The target is a MarR-type helix-turn-helix domain-containing protein from an unclassified member of Candidatus Micrarchaeota. The site addressed here spans a helical surface and the neighbouring strands and loops, and the binder is a 116-residue nanobody (VHH).

Target sequence: MDNLRPLLKLKACRSILALKDVTQEWYISKLAGQSEATYVFTTCLVRKLQNLGLVECKPKGRAKIVKLTEKGMSLANSLEDMVKLTKLSANP

Starting binder sequence: QVQLQESGGGLVQAGGSLRLSCVASGRLSSDTVMVWFRQAPGKERKFVAAIDRGFTDYAESVKGRFTISRDNAKNTVHLQMNSLKPEDTAVYYCHSADTDTGKEYWGKGTQVTVSS

Predicted starting complex, target first:
Amino acid sequence: MDNLRPLLKLKACRSILALKDVTQEWYISKLAGQSEATYVFTTCLVRKLQNLGLVECKPKGRAKIVKLTEKGMSLANSLEDMVKLTKLSANP
Amino acid sequence: QVQLQESGGGLVQAGGSLRLSCVASGRLSSDTVMVWFRQAPGKERKFVAAIDRGFTDYAESVKGRFTISRDNAKNTVHLQMNSLKPEDTAVYYCHSADTDTGKEYWGKGTQVTVSS
Repeated sequence: MDNLRPLLKLKACRSILALKDVTQEWYISKLAGQSEATYVFTTCLVRKLQNLGLVECKPKGRAKIVKLTEKGMSLANSLEDMVKLTKLSANP
Repeated sequence: QVQLQESGGGLVQAGGSLRLSCVASGRLSSDTVMVWFRQAPGKERKFVAAIDRGFTDYAESVKGRFTISRDNAKNTVHLQMNSLKPEDTAVYYCHSADTDTGKEYWGKGTQVTVSS
């Protein structure tokens, strides 16, 4: 439960779901922008995800690129399913 | 408790250079993220550059022109700004966070004005 709670925050969920798009090179500033989160929040999230084996970070020059691991993709798919289950079919 | 103090702002002609500094008054761990933001009049605060454990990240609008660096011995982060343009005119803020504790710190800002 303690490792899950911070991952269920809205900006954390947005970040994890954004990483599913494997056509993008996700450096931290790009991920933060896509998730409407601060750079600091996104950095902390990525470190937590890396410690849990949910993402890997690969150097590219002086930058680093964030990618989901297989375990991370499984988590991202589960979050997506949760979102779909709560999604309204039409505007209220 | 950490306090951040920016310096190095001023008025410069387009094409010129400035070097901003941000000095921390407390101990910062090697895990501390240091970030520069800027805010132009009437606009949202925008990310400029960050440094984290030697990795750097830049907004697309400043890549190749700005360089962030860190001097851990002096608790100082620098932003070297070259090839300045009028659209770089803004108040520049230093921001840090300790990723272990989650504590965040902000500077007061320093004005940068680039004349055409």

All structures and effects on binding described here are computed predictions, not laboratory measurements. Residues are numbered sequentially along each chain, not by an antibody convention. Each design is built on and compared with the best one so far, called the baseline, and every replacement is in the binder.

The first design carries Ala50→Ser in CDR2, where the alanine rests against target Tyr39. According to the model, this probably lowers affinity. The serine keeps the packing and forms a hydrogen bond to Tyr39, but binder Asp57 loses its own bond to that tyrosine. The new hydroxyl may be competing with a more useful partner.

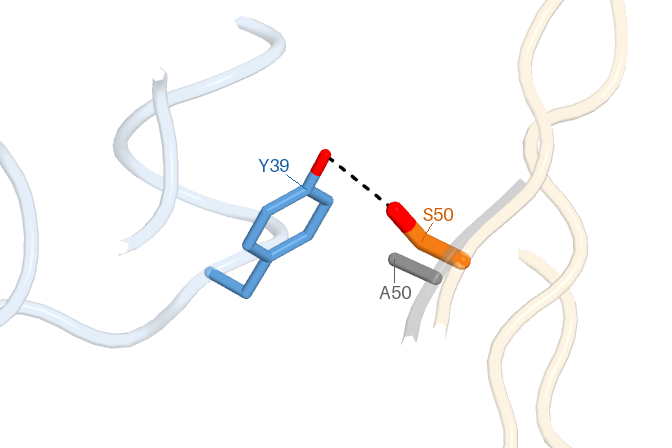
Ala50→Ser beside target Tyr39, with the old side chain in gray, the new one in orange and the target in blue. These views use one predicted model apiece and draw its polar contacts as dashes; a bond that most other predictions lack is treated as absent in the text.

Asp52→Ser replaces a CDR2 aspartate that forms salt bridges with target Arg47 and Lys64. This design is predicted to underperform the baseline. Ser52 makes no lasting contact with the target, and the hydrogen bond from binder Asp57 to target Tyr39 also disappears. A short, neutral side chain is probably a poor partner for these basic residues.

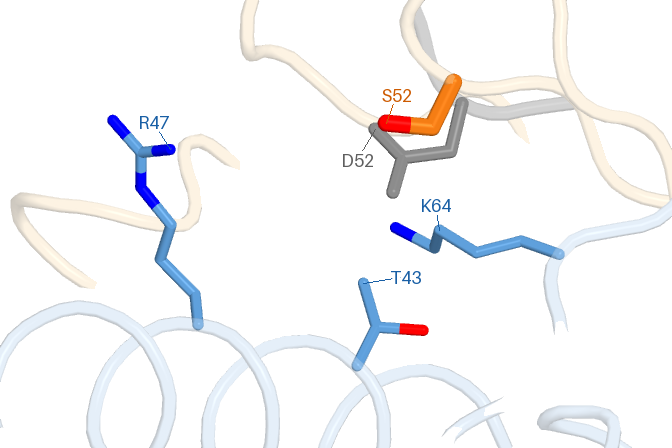
Asp52→Ser with target Thr43, Arg47 and Lys64.

Arg53→Leu and Phe55→Asn are made together in CDR2. The arginine lies near the like charge of target Arg47, while the phenylalanine lies against target Pro59, Ala63 and Lys64. Following these replacements, the target is expected to be bound far worse than by the baseline. The model cannot place the binder reliably, so no new contacts can be read. Lost aromatic packing plausibly outweighs any relief of repulsion, although neither replacement is tested alone.

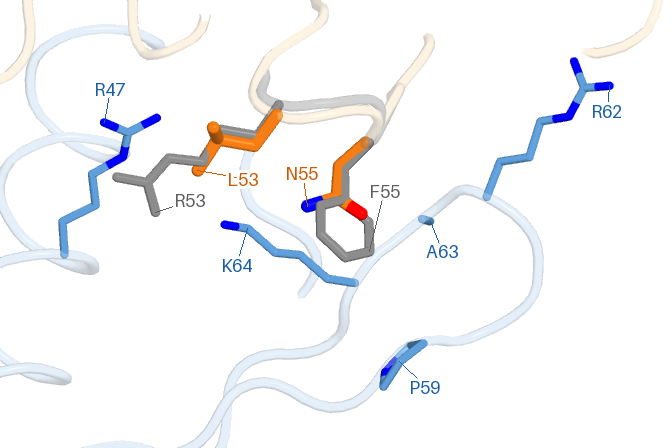
Arg53→Leu and Phe55→Asn laid onto the baseline pose, with target Arg47, Pro59, Arg62, Ala63 and Lys64.

The next design combines Asp52→Glu with Thr99→Pro. Asp52 pairs with target Arg47 and Lys64, and Thr99, in CDR3, touches target Cys44 and Arg47 and hydrogen-bonds to the latter. With this pair, binding is expected to increase relative to the baseline. Glu52 preserves the salt bridges, Pro99 keeps the packing without the hydrogen bond, and binder Val33 loosens from target Tyr39. The longer acid may reach its partners more easily, or the proline may stiffen CDR3, but their contributions cannot be separated. Both are carried forward.

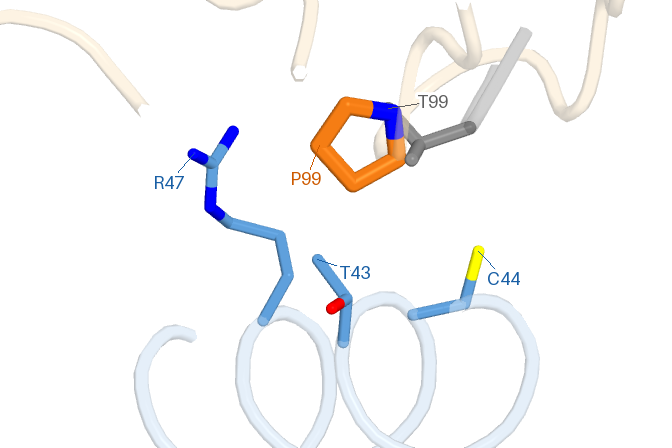
Thr99→Pro with target Thr43, Cys44 and Arg47.

Ala50→Tyr puts an aromatic ring where a methyl group meets target Tyr39. Introduced into this binder, it is a large predicted setback for binding. No dependable arrangement of the complex emerges. The ring is probably too bulky for the space, and together with the serine result this suggests a preference for a small, nonpolar residue.

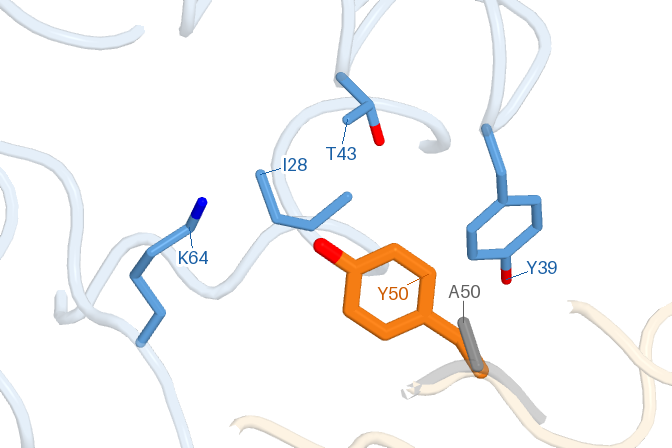
Ala50→Tyr with target Ile28, Tyr39, Thr43 and Lys64.

In CDR1, Asp31→Leu is paired with Val33→Leu. The aspartate forms a salt bridge with target Arg47, and the valine only grazes target Tyr39 and Thr43. The computed verdict is a loss. Leu33 packs against target Tyr39, Val40 and Thr43, and binder Thr32 gains a hydrogen bond to Arg47, but Leu31 has no stable partner. Binder Asp100 also loses its salt bridge to Arg47, and Pro99 its contact with target Cys44. The added packing seems not to repay the weaker charge pairing.

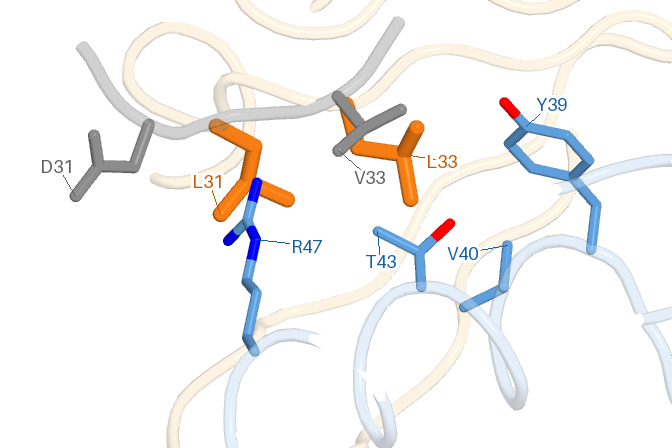
Asp31→Leu and Val33→Leu with target Tyr39, Val40, Thr43 and Arg47.

Tyr58→Lys changes a CDR2 residue in marginal contact with target Ser29. In the model, this probably leaves affinity unaltered. The lysine is just as peripheral, and binder Glu60 loses a hydrogen bond to target Tyr27 at no evident cost. Position 58 appears to contribute little, and the baseline keeps its tyrosine.

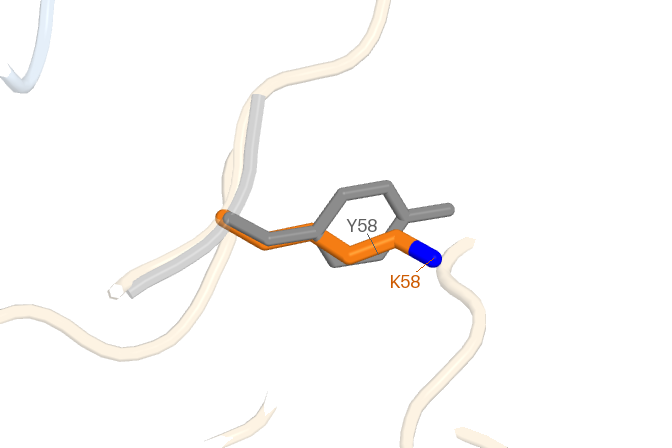
Tyr58→Lys, with no target residue close enough to be drawn.

Asp57→Ser and Asp100→Glu alter CDR2 and CDR3 together. Asp57 hydrogen-bonds to the backbone of target Ile28 and Ser29 and to the Ser29 side chain, and packs against Ser29 and Tyr39. Asp100 pairs with target Arg47. This design is predicted to fall far short of the baseline. The binder shifts, Ser57 makes no persistent contact, and Glu100 instead forms a backbone hydrogen bond with target Tyr27. Binder Asp31 and Arg53 move out of range of Arg47, and Ala97 leaves target Val40. Loss of an anchor at position 57 could explain the movement, though Glu100 may share responsibility.

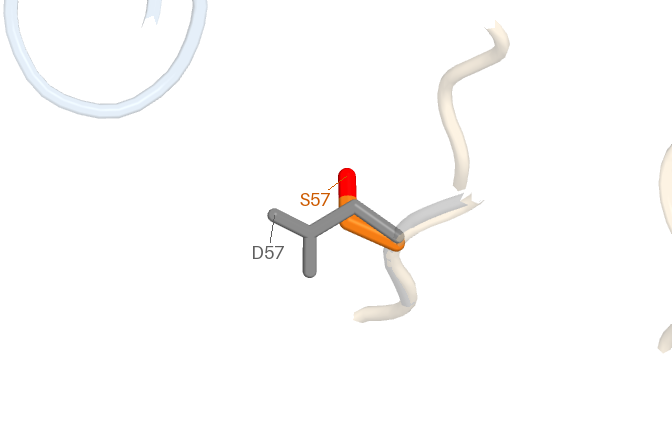
Asp57→Ser, with the old binder laid onto the new pose and no target residue near enough to be drawn.

Gly54→Glu adds a side chain at a CDR2 position that only brushes target Arg62. After this replacement, the target is predicted to be bound better than by the baseline. Glu54 also makes only glancing contact with Arg62, so the contacts do not explain the gain. Longer-range attraction to this basic part of the target is one possibility. Glu54 joins Glu52 and Pro99 in the baseline.

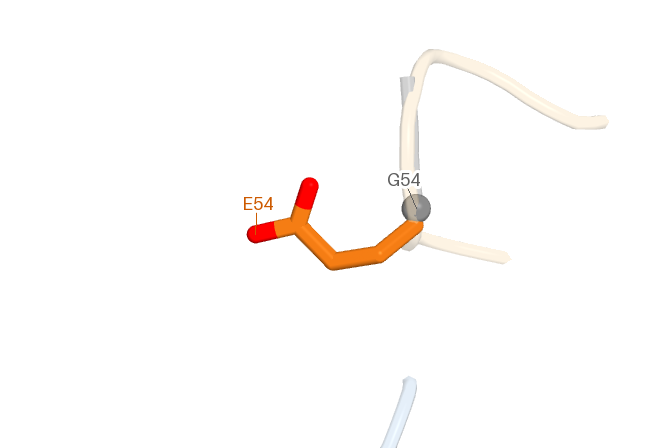
Gly54→Glu, with no target residue close enough to be drawn.

Thr56→Tyr changes a CDR2 residue whose backbone hydrogen-bonds to the backbone of target Arg62. In this binder, the replacement is a modelled setback for binding. Tyr56 retains that bond and adds packing and further hydrogen bonding with Arg62, while binder Asp100 stops packing against target Arg47. The local contacts do not account for the decline, although engaging a flexible loop arginine may be worth less than what is disturbed elsewhere.

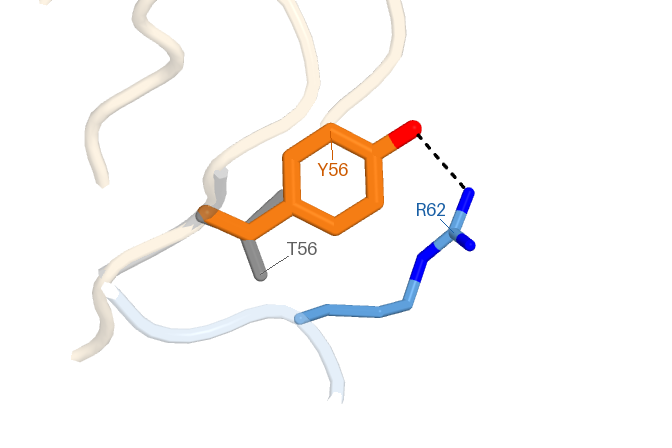
Thr56→Tyr with target Arg62.

Glu52→Tyr and Glu54→Thr replace, respectively, the acid that bridges target Arg47 and Lys64 and the acid at the fringe of target Arg62. The predicted result is a large loss. The model settles on no trustworthy pose. Removing negative charge opposite a basic patch is a likely cause, consistent with the serine result at position 52, but the bulk of the tyrosine could also matter.

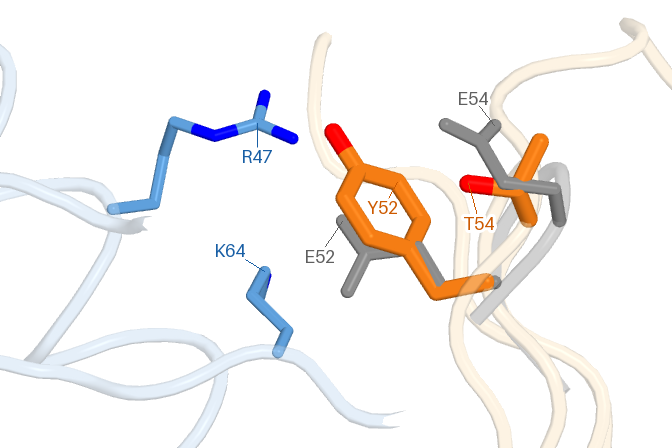
Glu52→Tyr and Glu54→Thr laid onto the baseline pose, with target Arg47 and Lys64.

Glu52→Asp is combined with Asp100→Gly. Glu52 pairs with target Arg47 and Lys64, and Asp100 both packs against Arg47 and forms a salt bridge with it. Per the model, these replacements probably lower affinity sharply. Asp52 keeps its salt bridges, but Gly100 has no sustained contact. Binder Asp31 also loses its bridge to Arg47, and Asp57 its hydrogen bond to target Tyr39. The contacts point toward the missing acid at position 100, perhaps with a looser CDR3, although shortening residue 52 may contribute.

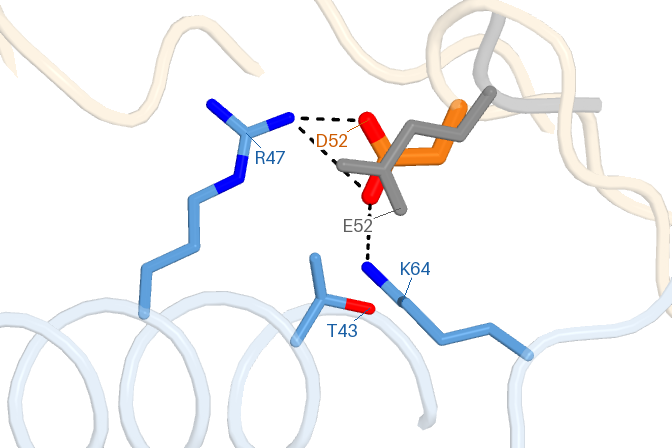
Glu52→Asp with target Thr43, Arg47 and Lys64.

Asp57→Val places a branched, nonpolar side chain where the aspartate hydrogen-bonds to target Ile28, Ser29 and Tyr39. This design underperforms the baseline by a wide margin in the prediction. Val57 retains only packing against Tyr39, while binder Phe47 parts from target Ser29 and Ala97 from target Val40. This single replacement supports the inference that the carboxylate anchors the binder in a way that neither valine nor serine reproduces.

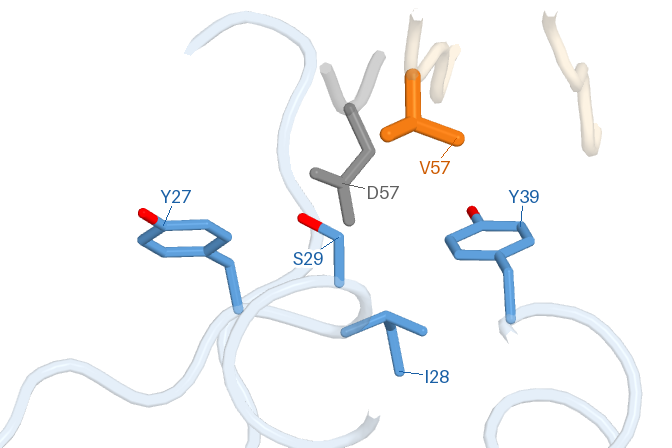
Asp57→Val with target Tyr27, Ile28, Ser29 and Tyr39.

Ala97→Pro alters a CDR3 residue that sits against target Val40. With this replacement, the target is expected to be bound worse than by the baseline. Pro97 still touches Val40, but binder Asp100 loses its packing and salt bridge with target Arg47, and Asp31 exchanges its bridge to that arginine for a backbone hydrogen bond. Proline at this position may constrain the loop into a less suitable shape.

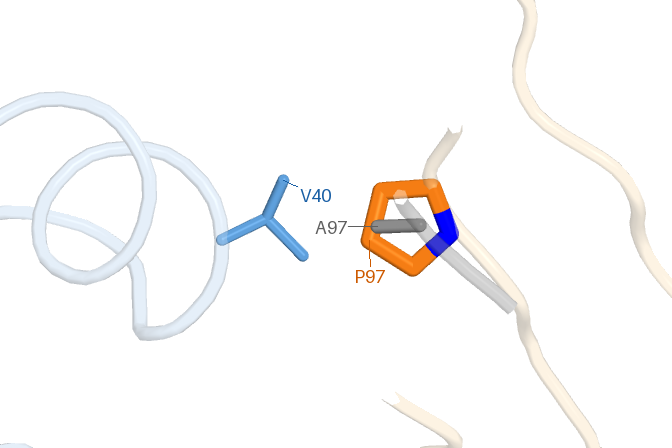
Ala97→Pro with target Val40.

Glu52→Pro replaces the CDR2 partner of target Arg47 and Lys64. Introduced alone, it is a major setback for predicted binding. Pro52 merely skims target Tyr39, the salt bridges at this position are gone, and binder Asp100 no longer packs against Arg47. As with serine and tyrosine, the absent charge is the likely cause, possibly compounded by backbone strain.

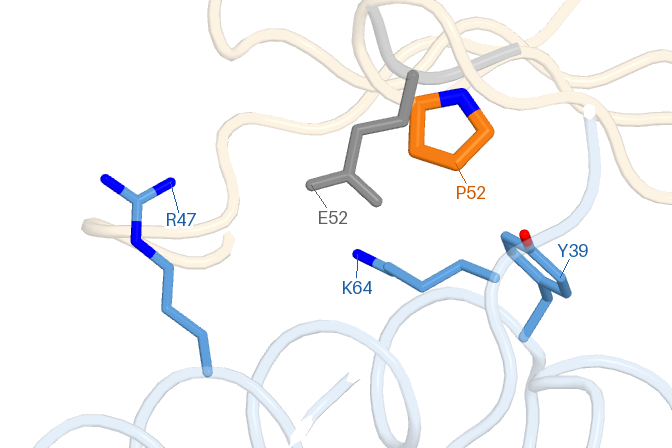
Glu52→Pro with target Tyr39, Arg47 and Lys64.

Ala97→Ile enlarges the CDR3 side chain that meets target Val40. The computed verdict is a gain. Ile97 reaches target Cys44 as well as Val40, and binder Glu54 acquires a backbone hydrogen bond with target Arg62. Isoleucine probably covers more of this nonpolar helical patch without the backbone restriction of proline. The replacement is kept.

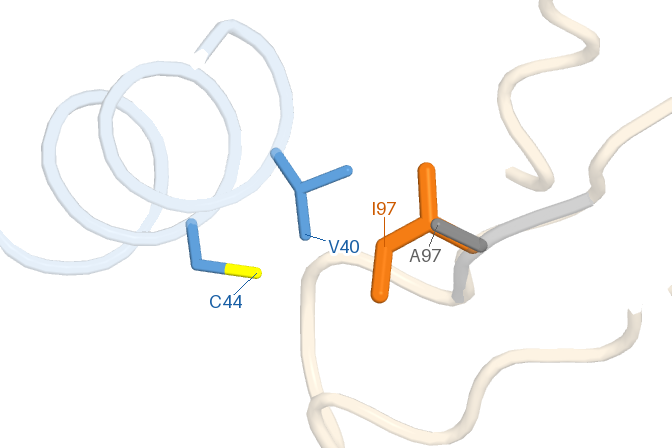
Ala97→Ile with target Val40 and Cys44.

The best design overall carries Asp52→Glu, Gly54→Glu, Ala97→Ile and Thr99→Pro. It is predicted to bind far better than the starting nanobody, and its interface is modelled with confidence.

Final binder sequence: QVQLQESGGGLVQAGGSLRLSCVASGRLSSDTVMVWFRQAPGKERKFVAAIEREFTDYAESVKGRFTISRDNAKNTVHLQMNSLKPEDTAVYYCHSIDPDTGKEYWGKGTQVTVSS

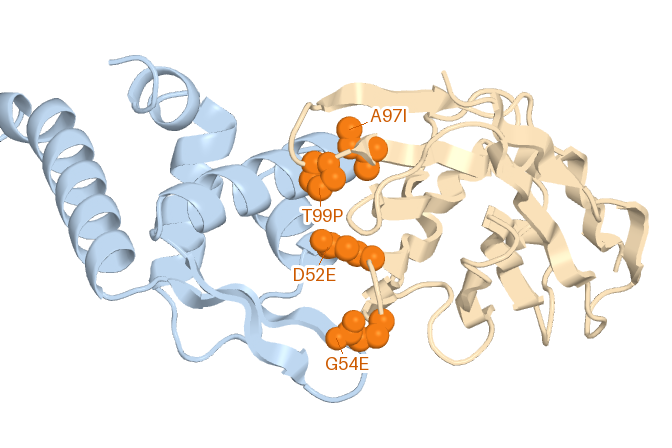
The whole final complex, with the target in pale blue, the binder in pale orange and the side chains that differ from the start as orange spheres.

Against this target, the predictions favor acidic side chains facing Arg47 and Lys64. Binder Glu52 bridges both, Asp31 and Asp100 also engage Arg47, and glutamate at position 54 is favored despite forming no salt bridge. Aspartate is preferred at binder position 57, where it hydrogen-bonds to target Ile28, Ser29 and Tyr39. The favored packing comes from a small Ala50 against target Tyr39, a larger aliphatic Ile97 against target Val40 and Cys44, and, less directly tested, an aromatic Phe55 against target Pro59, Ala63 and Lys64. Proline at position 99 is supported only in combination with Glu52.

The predictions disfavor removing the interface acids, placing a polar or bulky residue at position 50, and introducing proline at position 52 or 97. They also caution against gaining local contacts, as with Tyr56 or the CDR1 leucine pair, when the interactions around target Arg47 weaken in return.